# Reading an antibody interface with myomesin-3

The starting design is an antibody Fv modelled against a fibronectin type-III domain of human myomesin-3, where it lies across several strands and their adjoining loops.

Target sequence: SPLNVRCLDVNRDCLILTWAPPSDTRGNPITAYTIERCQGESGEWIACHEAPGGTCRCPIQGLVEGQSYRFRVRAISRVGSSVPSKASELVVMGD

Starting design: VH: QVQLQESGPGLVKPSQTLSLTCSFSGFSLSTSKYNVGWIRQPSGKGLEWLAYIFYTDFTYYNPSLKSRLTISKDTSKNQVSLKITSVTAADTAVYFCARDLQRGGYYWGQGTLVTVSS VL: DIQMTQSTSSLSASVGDRVTITCRASQRIYNLLAWYQQKPGKAVKLLIYYASKLQSGVPSRFSGSGSGTDYTLTISSLQQEDFATYFCQQSFKLPYTFGQGTKLEIK

Structure prediction before any mutation:
């Protein structure tokens, strides 16, 4: 699974999500990543974005000011989807 | 104080393998989560990203050069290396190593000139 | 690959001038853009990251702006030490490609 999922440049309604690719792909190149979010501590993970395989950063927009979120990332290859990463730290939207 | 220092052969003959080393001081590759890359700049020309090795040991190569490049990490020597096989005059350039910064962008070494000539 | 275009290869200016350097991406890069300064014989120096954030230790006369595909670096009052070549770089998609560079020369 992807590693070190972090939120950078958090403002009122957007942030930059970063991660690292999995340590070993078993010879299967990564074609995409699926980003999932969890609002507050709801425990409900919703797929919210997909990033190309050569991407390790993804802008996330449309977030609600004052609301908290966590993010996790799955790597996609031709053989399927990875288990999700460890979740990011909780982030509260605001300047 | 963090430093990156490139070292290389200076002069390489065509068809040989170019080997470059980036040595780090001020942090440890074995315990740090920094990604490292190699960039080159031919004289009077732009910068070209060559290869990248993530702290997870995942590697990425510039597709235009992929079959000729190998990037590797030696944590016991605190070094990252790049090899370029079958060099030609087109590989003459200043070669830089760089590490990512936490908030974006890269910290660069001073660069080392490599000339490919008979 | 994402192409980064700096349409001006060379600029002449005087100390004290306001200088603007532009960079265009071949697709949206979501402000994942950095500006670098390069002088002969010196390490390349990061000036701006995330399109508009000033790197620690960089003088405040440097600023970045833009969005989508169009980005600019501005030097509000040019100093003697600012004569250099300036490159943009996108960090949205591997490989992280560079603009061709804009050389800023003394008028």
């Amino acid at each position: 699974s992807p590693l070190n999922v972090r939120c950078l440049d958090v403002n009122r309604d957007c942030l930059i999500l970063t991660w690292a690719p999995p340590s070993d792909t078993r010879g299967n190149p990564i074609t995409a990543y699926t980003i999932e979010r969890c609002q507050g501590e709801s425990g409900e993970w919703i797929a919210c974005h997909e990033a190309p395989g050569g991407t390790c950063r993804c802008p996330i927009q449309g977030l609600v000011e004052g609301q908290s979120y966590r993010f996790r990332v799955r790597a996609i290859s031709r053989v399927g989807s990875s288990v999700p990463s460890k979740a990011s730290e909780l982030v509260v939207m605001g300047d | 104080q963090v430093q990156l220092q490139e070292s290389g052969p200076g002069l390489v003959k065509p068809s040989q393998t170019l080997s470059l080393t980036c040595s780090f001081s001020g942090f440890s590759l074995s315990t740090s989560k920094y990604n490292v890359g190699w960039i080159r700049q031919p004289s009077g020309k732009g910068l070209e990203w060559l290869a990248y090795i993530f702290y997870t040991d995942f590697t990425y190569y510039n597709p235009s050069l992929k079959s000729r490049l190998t990037i590797s990490k030696d944590t016991s020597k605190n070094q990252v290396s790049l090899k370029i096989t079958s060099v030609t005059a087109a590989d003459t350039a200043v070669y830089f190593c760089a590490r990512d910064l936490q908030r974006g962008g890269y910290y660069w070494g001073q660069g080392t000139l490599v000339t490919v000539s008979s | 690959d994402i192409q980064m275009t700096q349409s001006t290869s060379s600029l002449s200016a005087s100390v004290g001038d306001r200088v603007t350097i532009t960079c265009r991406a071949s697709q949206r890069i979501y402000n994942l853009l950095a500006w670098y300064q390069q002088k002969p014989g010196k390490a390349v120096k990061l000036l701006i990251y995330y399109a508009s954030k000033l790197q620690s230790g960089v003088p405040s006369r440097f600023s970045g702006s833009g969005s989508g595909t169009d980005y600019t670096l501005t030097i509000s009052s040019l100093q003697q030490e600012d004569f250099a070549t300036y490159f943009c770089q996108q960090s949205f998609k591997l490989p992280y490609t560079f603009g061709q560079g804009t050389k800023l020369e003394i008028k």

Residues are numbered sequentially along each chain, not by an antibody scheme. In CDR-H2, heavy Phe54, Tyr55, Thr56 and Phe58 cover the target loops around Asn4 and Pro21. Heavy Arg103 forms a salt bridge with target Asp9. Light Tyr30, Leu32 and Tyr50 rest on the strands carrying target Ile16, Arg57 and Pro59, while CDR-L3 meets target Gly54, Thr55 and Arg57.

All structures and binding changes here are computed by a structure prediction model, not measured. Each round mutates the best design so far, called the reference, and is compared with it.

## Round 1: heavy Phe54Tyr and Tyr55Asn

Heavy Phe54 rests against target Pro21 and Cys56, and heavy Tyr55 against target Asn4 and Ala20. What happens when they become tyrosine and asparagine, respectively?

Prediction: The variant is far less likely to bind, by the model, and the reference stays. No reliable pose emerges. Adding a hydroxyl to one ring and removing the other may spoil the packing, but this round cannot separate the two effects.

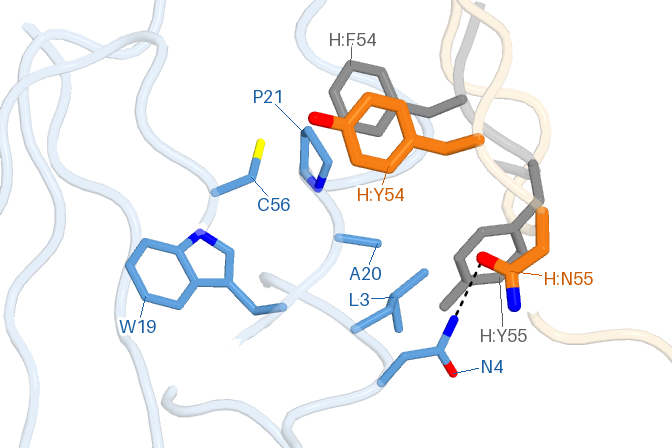
Heavy Phe54Tyr and Tyr55Asn, with old side chains in gray, new ones in orange, and target residues including Asn4, Ala20, Pro21 and Cys56 in blue. In every panel, a dashed line is a polar contact in that particular model; only those that persist from model to model count as bonds in the text.

## Round 2: heavy Arg103Met

In CDR-H3, heavy Arg103 pairs its positive charge with target Asp9. How does methionine, long but neutral, compare?

Prediction: Predicted affinity decreases, so arginine stays. The model cannot place this variant with confidence, but methionine's inability to form a salt bridge is a plausible cause.

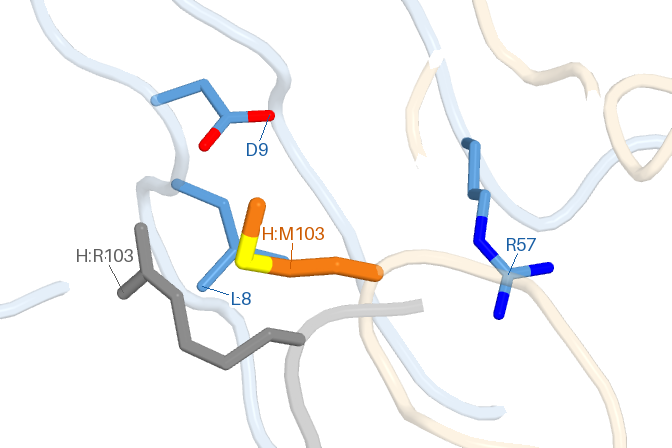
Heavy Arg103Met, laid onto the reference pose, near target Leu8, Asp9 and Arg57.

## Round 3: heavy Phe58Val and light Ser91Asp

Heavy Phe58 lies against target Pro21 and Thr25, while light Ser91 in CDR-L3 just grazes target Arg57. What follows from valine at the first position and aspartate at the second?

Prediction: The pair is predicted to boost binding, and both mutations enter the reference. Heavy Val58 only brushes target Pro21, Pro22 and Ser23, while light Asp91 makes a backbone hydrogen bond to target Arg57. A negative charge beside that arginine may help, as may less bulk in CDR-H2, but neither mutation can be credited alone.

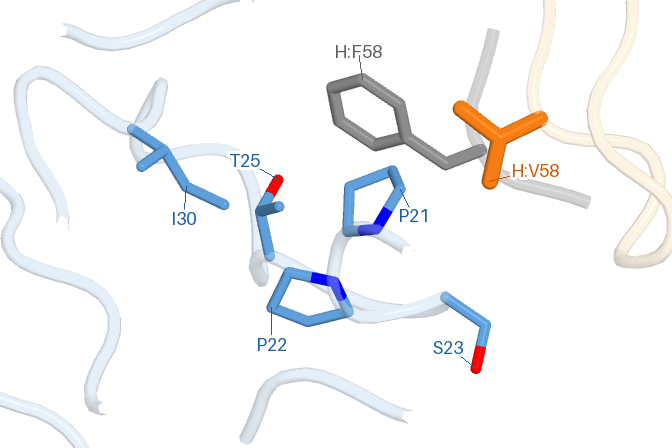
Heavy Phe58Val beside target Pro21, Pro22, Ser23 and Thr25.

## Round 4: heavy Phe54Tyr

The ring of heavy Phe54 spans target Pro21 and Cys56. What does tyrosine do here when it is the only mutation?

Prediction: Predicted affinity decreases sharply, and phenylalanine is kept. Heavy Tyr54 still meets target Pro21 but loses Cys56, and light Phe92 comes away from target Thr55. The site probably has little room for a polar hydroxyl, which could also account for round 1.

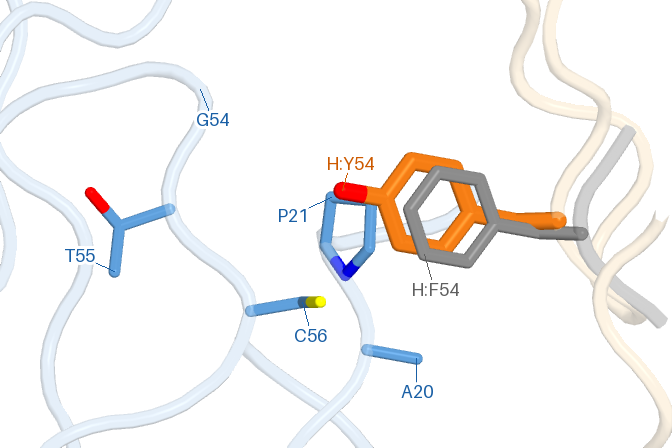
Heavy Phe54Tyr among target Ala20, Pro21, Thr55 and Cys56.

## Round 5: light Asp91Gln

Light Asp91 has a backbone hydrogen bond to target Arg57. How does the design respond to glutamine, which is longer and uncharged?

Prediction: This mutation is predicted to diminish binding greatly, so aspartate remains. There is no dependable pose to inspect. Although the bond uses the backbone, the side chain seems to matter, perhaps through its charge or compact size.

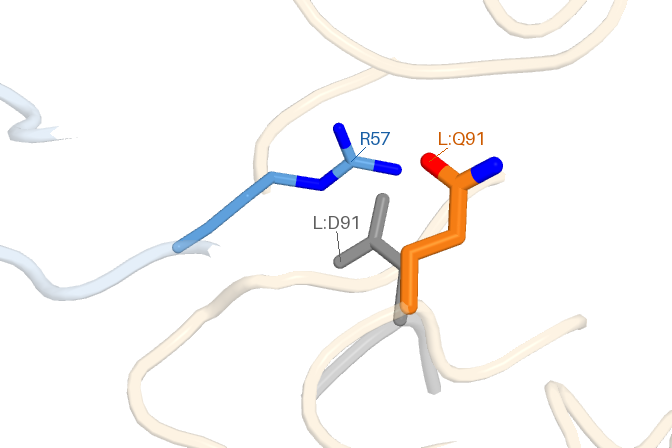
Light Asp91Gln next to target Arg57.

## Round 6: light Tyr50Asn

In CDR-L2, light Tyr50 covers target Ile16 and Pro59. What if a small, polar asparagine takes its place?

Prediction: By the model, binding becomes much less likely, and the reference is unchanged. The variant's placement is uncertain. A broad aromatic ring presumably shields these two nonpolar strand residues in a way asparagine cannot.

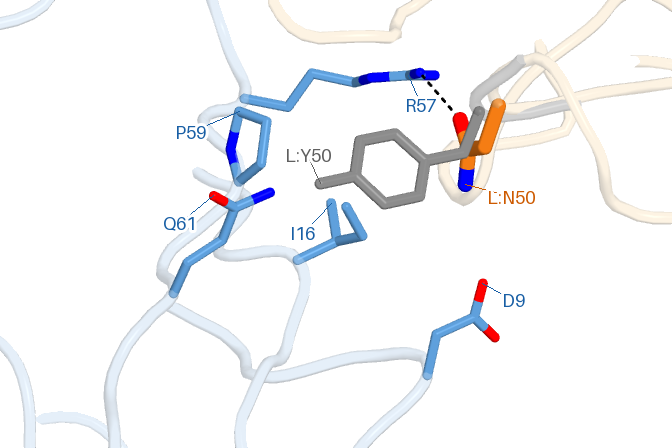
Light Tyr50Asn with target Asp9, Ile16, Arg57 and Pro59.

## Round 7: heavy Tyr60Leu

Heavy Tyr60 in CDR-H2 makes only glancing contact with target Gly54. Does exchanging it for leucine make a difference?

Prediction: There is a large decrease in predicted affinity, and tyrosine stays. Heavy Leu60 has no consistent target contact, and the antibody adopts a different pose. So slight a contact does not explain the loss; the ring may instead support the neighbouring binding loops.

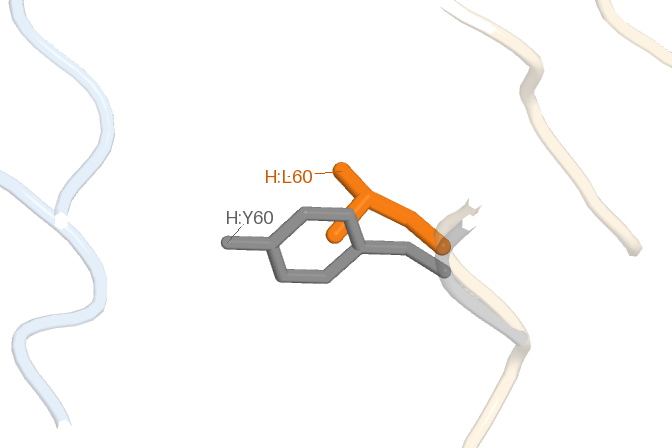
Heavy Tyr60Leu, with the reference laid onto the new pose and no target residue near enough to draw.

## Round 8: heavy Lys33Thr and light Leu32Tyr

Heavy Lys33 in CDR-H1 leans on target Asn4, and light Leu32 in CDR-L1 sits against target Arg57 and Pro59. What comes of a shorter threonine at the first and a larger tyrosine at the second?

Prediction: Together they are expected to diminish binding severely, and neither is kept. The model settles on no trustworthy pose. Tyrosine could crowd the strand surface, or threonine could fall short of target Asn4.

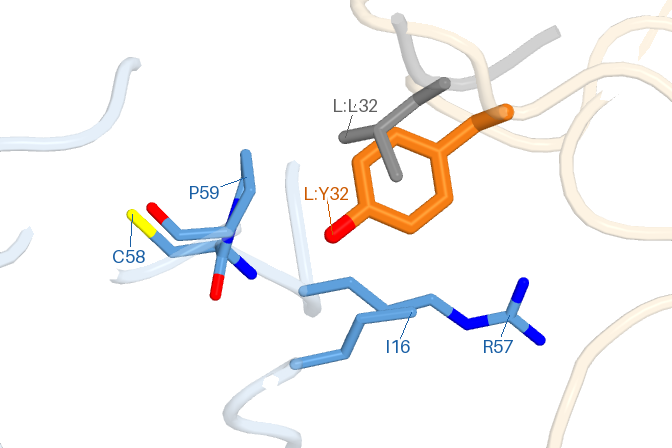
Light Leu32Tyr facing target Ile16, Arg57, Cys58 and Pro59.

## Round 9: heavy Arg103Ser

In the current reference, heavy Arg103 lies against target Asp9. How does a small serine fare there?

Prediction: The model rates the variant less likely to bind, so it is set aside. Heavy Ser103 touches target Leu8 instead, while heavy Tyr55 gains a hydrogen bond to target Asn4 and loses its packing with Ala20. Taken with methionine's result, this suggests that a positive charge near target Asp9 is useful.

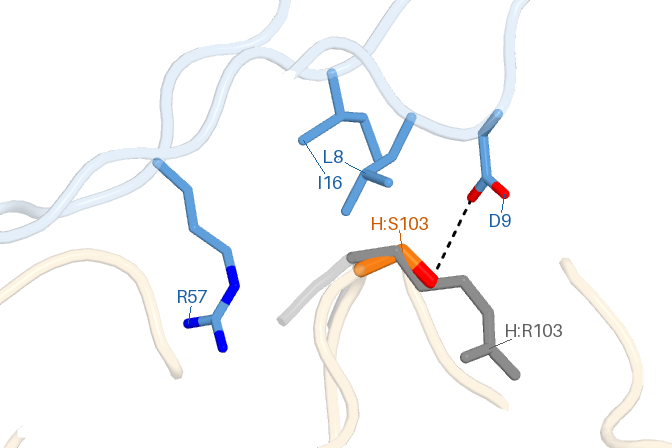
Heavy Arg103Ser near target Leu8, Asp9, Ile16 and Arg57.

## Round 10: heavy Asp100Arg and light Leu32Asp

Heavy Asp100 in CDR-H3 forms a salt bridge with target Arg57, and light Leu32 contacts that arginine and target Pro59. What if the aspartate becomes arginine and the leucine becomes aspartate?

Prediction: Predicted affinity falls steeply, and both mutations are dropped. No convincing pose is found. Heavy Arg100 would likely repel target Arg57, and light Asp32 would put a charge against nonpolar target Pro59; either or both could be responsible.

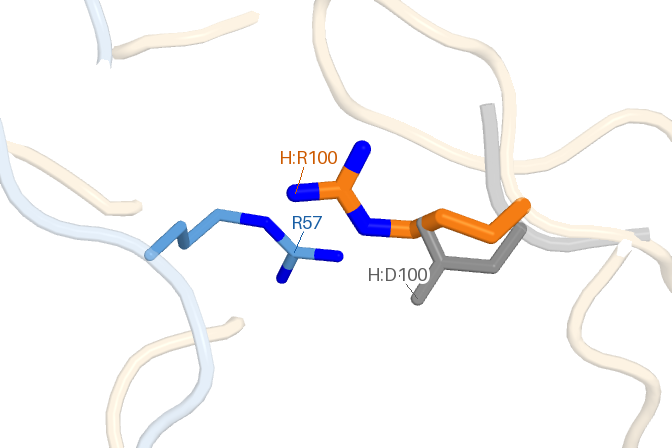
Heavy Asp100Arg, laid onto the reference pose, beside target Arg57.

## Round 11: light Lys93Ile

In CDR-L3, light Lys93 rests on target Thr55. What is the effect of a branched, nonpolar isoleucine?

Prediction: Predicted affinity increases, and this variant becomes the reference. Light Ile93 settles against target Pro52 and Gly54. That uncharged stretch of loop probably suits a compact hydrophobic side chain better than a flexible, charged one.

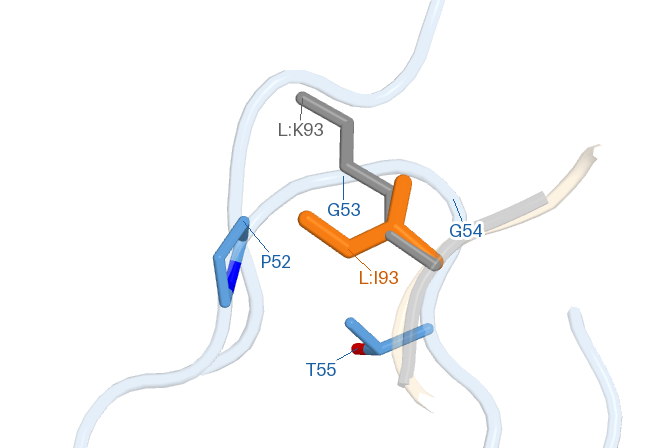
Light Lys93Ile along target Pro52, Gly53, Gly54 and Thr55.

## Round 12: heavy Tyr55Ile

Heavy Tyr55 lies across target Asn4 and Ala20. How does isoleucine compare with the aromatic ring?

Prediction: The swap is predicted to diminish binding and is not carried forward. Heavy Ile55 merely skims target Asn4. Elsewhere, heavy Thr56 gains packing with target Leu3, and light Asp91 a salt bridge with target Arg57, but these apparently do not make up for the ring's reach and flat surface.

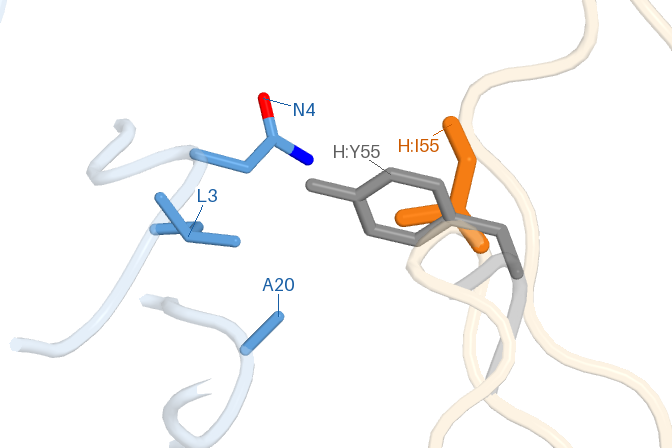
Heavy Tyr55Ile beside target Leu3, Asn4 and Ala20.

## Round 13: heavy Lys33Asp and light Phe92Arg

Heavy Lys33 now only brushes target Asn4, while light Phe92 in CDR-L3 covers target Pro52 and Thr55. What happens with aspartate replacing the lysine and arginine the phenylalanine?

Prediction: Binding is less likely, by the model, and the reference holds. Heavy Asp33 grazes target Arg6, and light Arg92 keeps target Pro52 but loses Thr55. Heavy Thr56 gains packing with target Leu3, and heavy Gln102 a hydrogen bond to target Arg6. Losing the ring, the lysine or both may outweigh those gains.

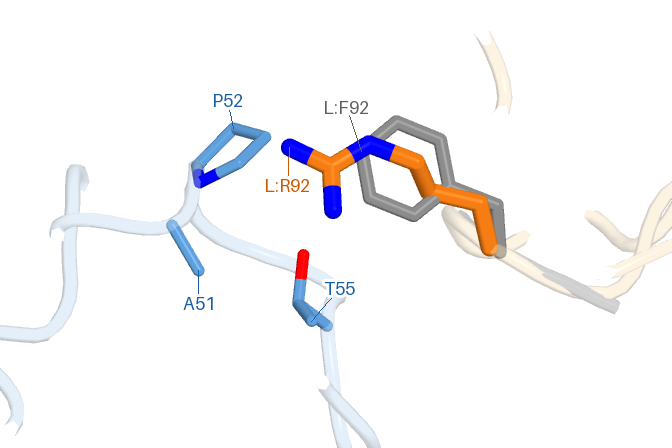
Light Phe92Arg with target Ala51, Pro52 and Thr55.

## Round 14: light Lys53Ala

Light Lys53 in CDR-L2 just reaches target Asn11. What does trimming it to alanine do?

Prediction: Computed affinity decreases, so lysine is retained. Light Ala53 makes no lasting target contact, although light Asp91 gains a salt bridge with target Arg57. The contacts offer no clear explanation.

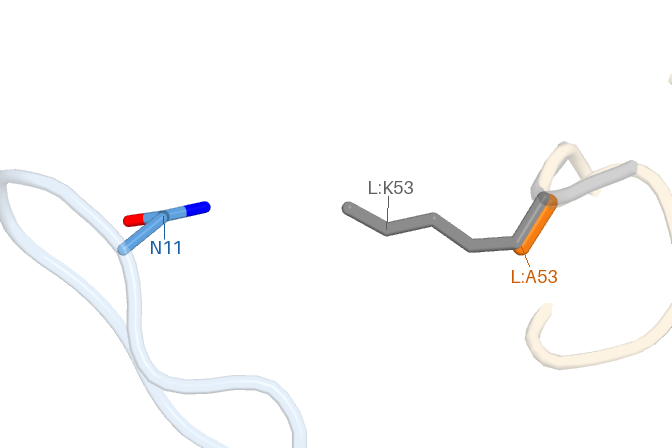
Light Lys53Ala near target Asn11.

## Round 15: heavy Lys33Gln

Heavy Lys33 has only a faint contact with target Asn4. How does glutamine's neutral amide perform in its place?

Prediction: The variant is less likely to bind, according to the model, and lysine stays. Heavy Gln33 does form a hydrogen bond to target Asn4, so the contacts do not account for the decline. Lysine's charge may contribute at longer range.

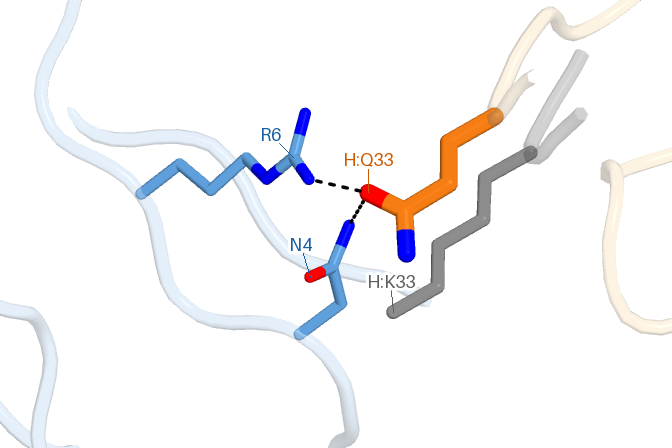
Heavy Lys33Gln beside target Asn4 and Arg6.

## Round 16: heavy Thr56Asn

In the reference, heavy Thr56 of CDR-H2 lightly touches target Leu3 and Ser23. What changes with asparagine?

Prediction: The mutation is predicted to boost binding and joins the reference. Heavy Asn56 presses against target Leu3 and forms hydrogen bonds to target Ser23 and the backbone of target Pro21. Threonine makes that backbone bond in the starting design, but the longer amide seems better able to reach both partners.

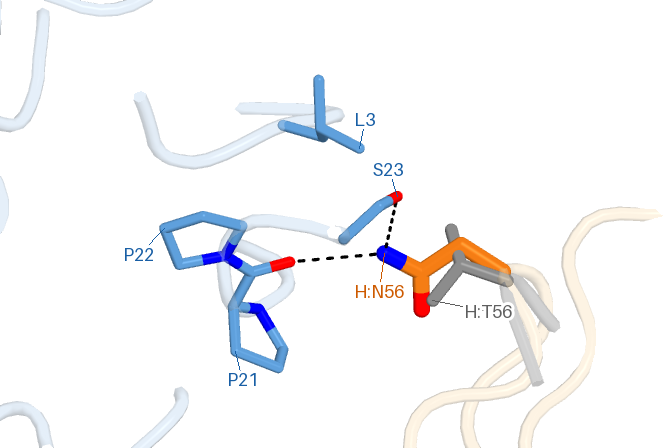
Heavy Thr56Asn among target Leu3, Pro21, Pro22 and Ser23.

## What does this target want from a binder?

The best design of the series comes from round 16 and carries heavy Thr56Asn and Phe58Val with light Ser91Asp and Lys93Ile. By the model, it is far more likely to bind than the start, and its interface is predicted with confidence.

Final design: VH: QVQLQESGPGLVKPSQTLSLTCSFSGFSLSTSKYNVGWIRQPSGKGLEWLAYIFYNDVTYYNPSLKSRLTISKDTSKNQVSLKITSVTAADTAVYFCARDLQRGGYYWGQGTLVTVSS VL: DIQMTQSTSSLSASVGDRVTITCRASQRIYNLLAWYQQKPGKAVKLLIYYASKLQSGVPSRFSGSGSGTDYTLTISSLQQEDFATYFCQQDFILPYTFGQGTKLEIK

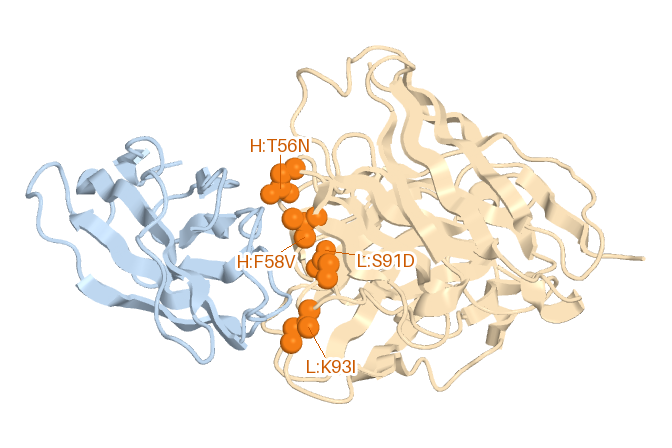
The final complex, with the target in pale blue, the antibody in pale orange and side chains that differ from the start as orange spheres.

Around target Asn4, Ala20 and Pro21, the predictions favor two aromatic rings, phenylalanine at heavy 54 and tyrosine at heavy 55, followed by a hydrogen-bonding asparagine at heavy 56. Valine fits at heavy 58, though it is tested only alongside light Asp91.

On the strands, they favor complementary charges: heavy Asp100 and light Asp91 by target Arg57, and heavy Arg103 by target Asp9. Light Tyr50 and Leu32 supply packing over the patch formed by target Ile16 and Pro59. The target loop from Pro52 to Thr55 suits hydrophobic light Phe92 and Ile93, with light Leu94 bonded backbone to backbone with target Gly54. The mutational evidence for heavy Asp100, light Leu32 and light Phe92 comes only from paired changes.

The predictions disfavor a hydroxyl on heavy Phe54, smaller replacements for the contacting tyrosines, and removal of the complementary charges. They also favor keeping heavy Tyr60, heavy Lys33 and light Lys53: a residue with little target contact is not necessarily free to change, and an extra hydrogen bond does not guarantee higher predicted affinity.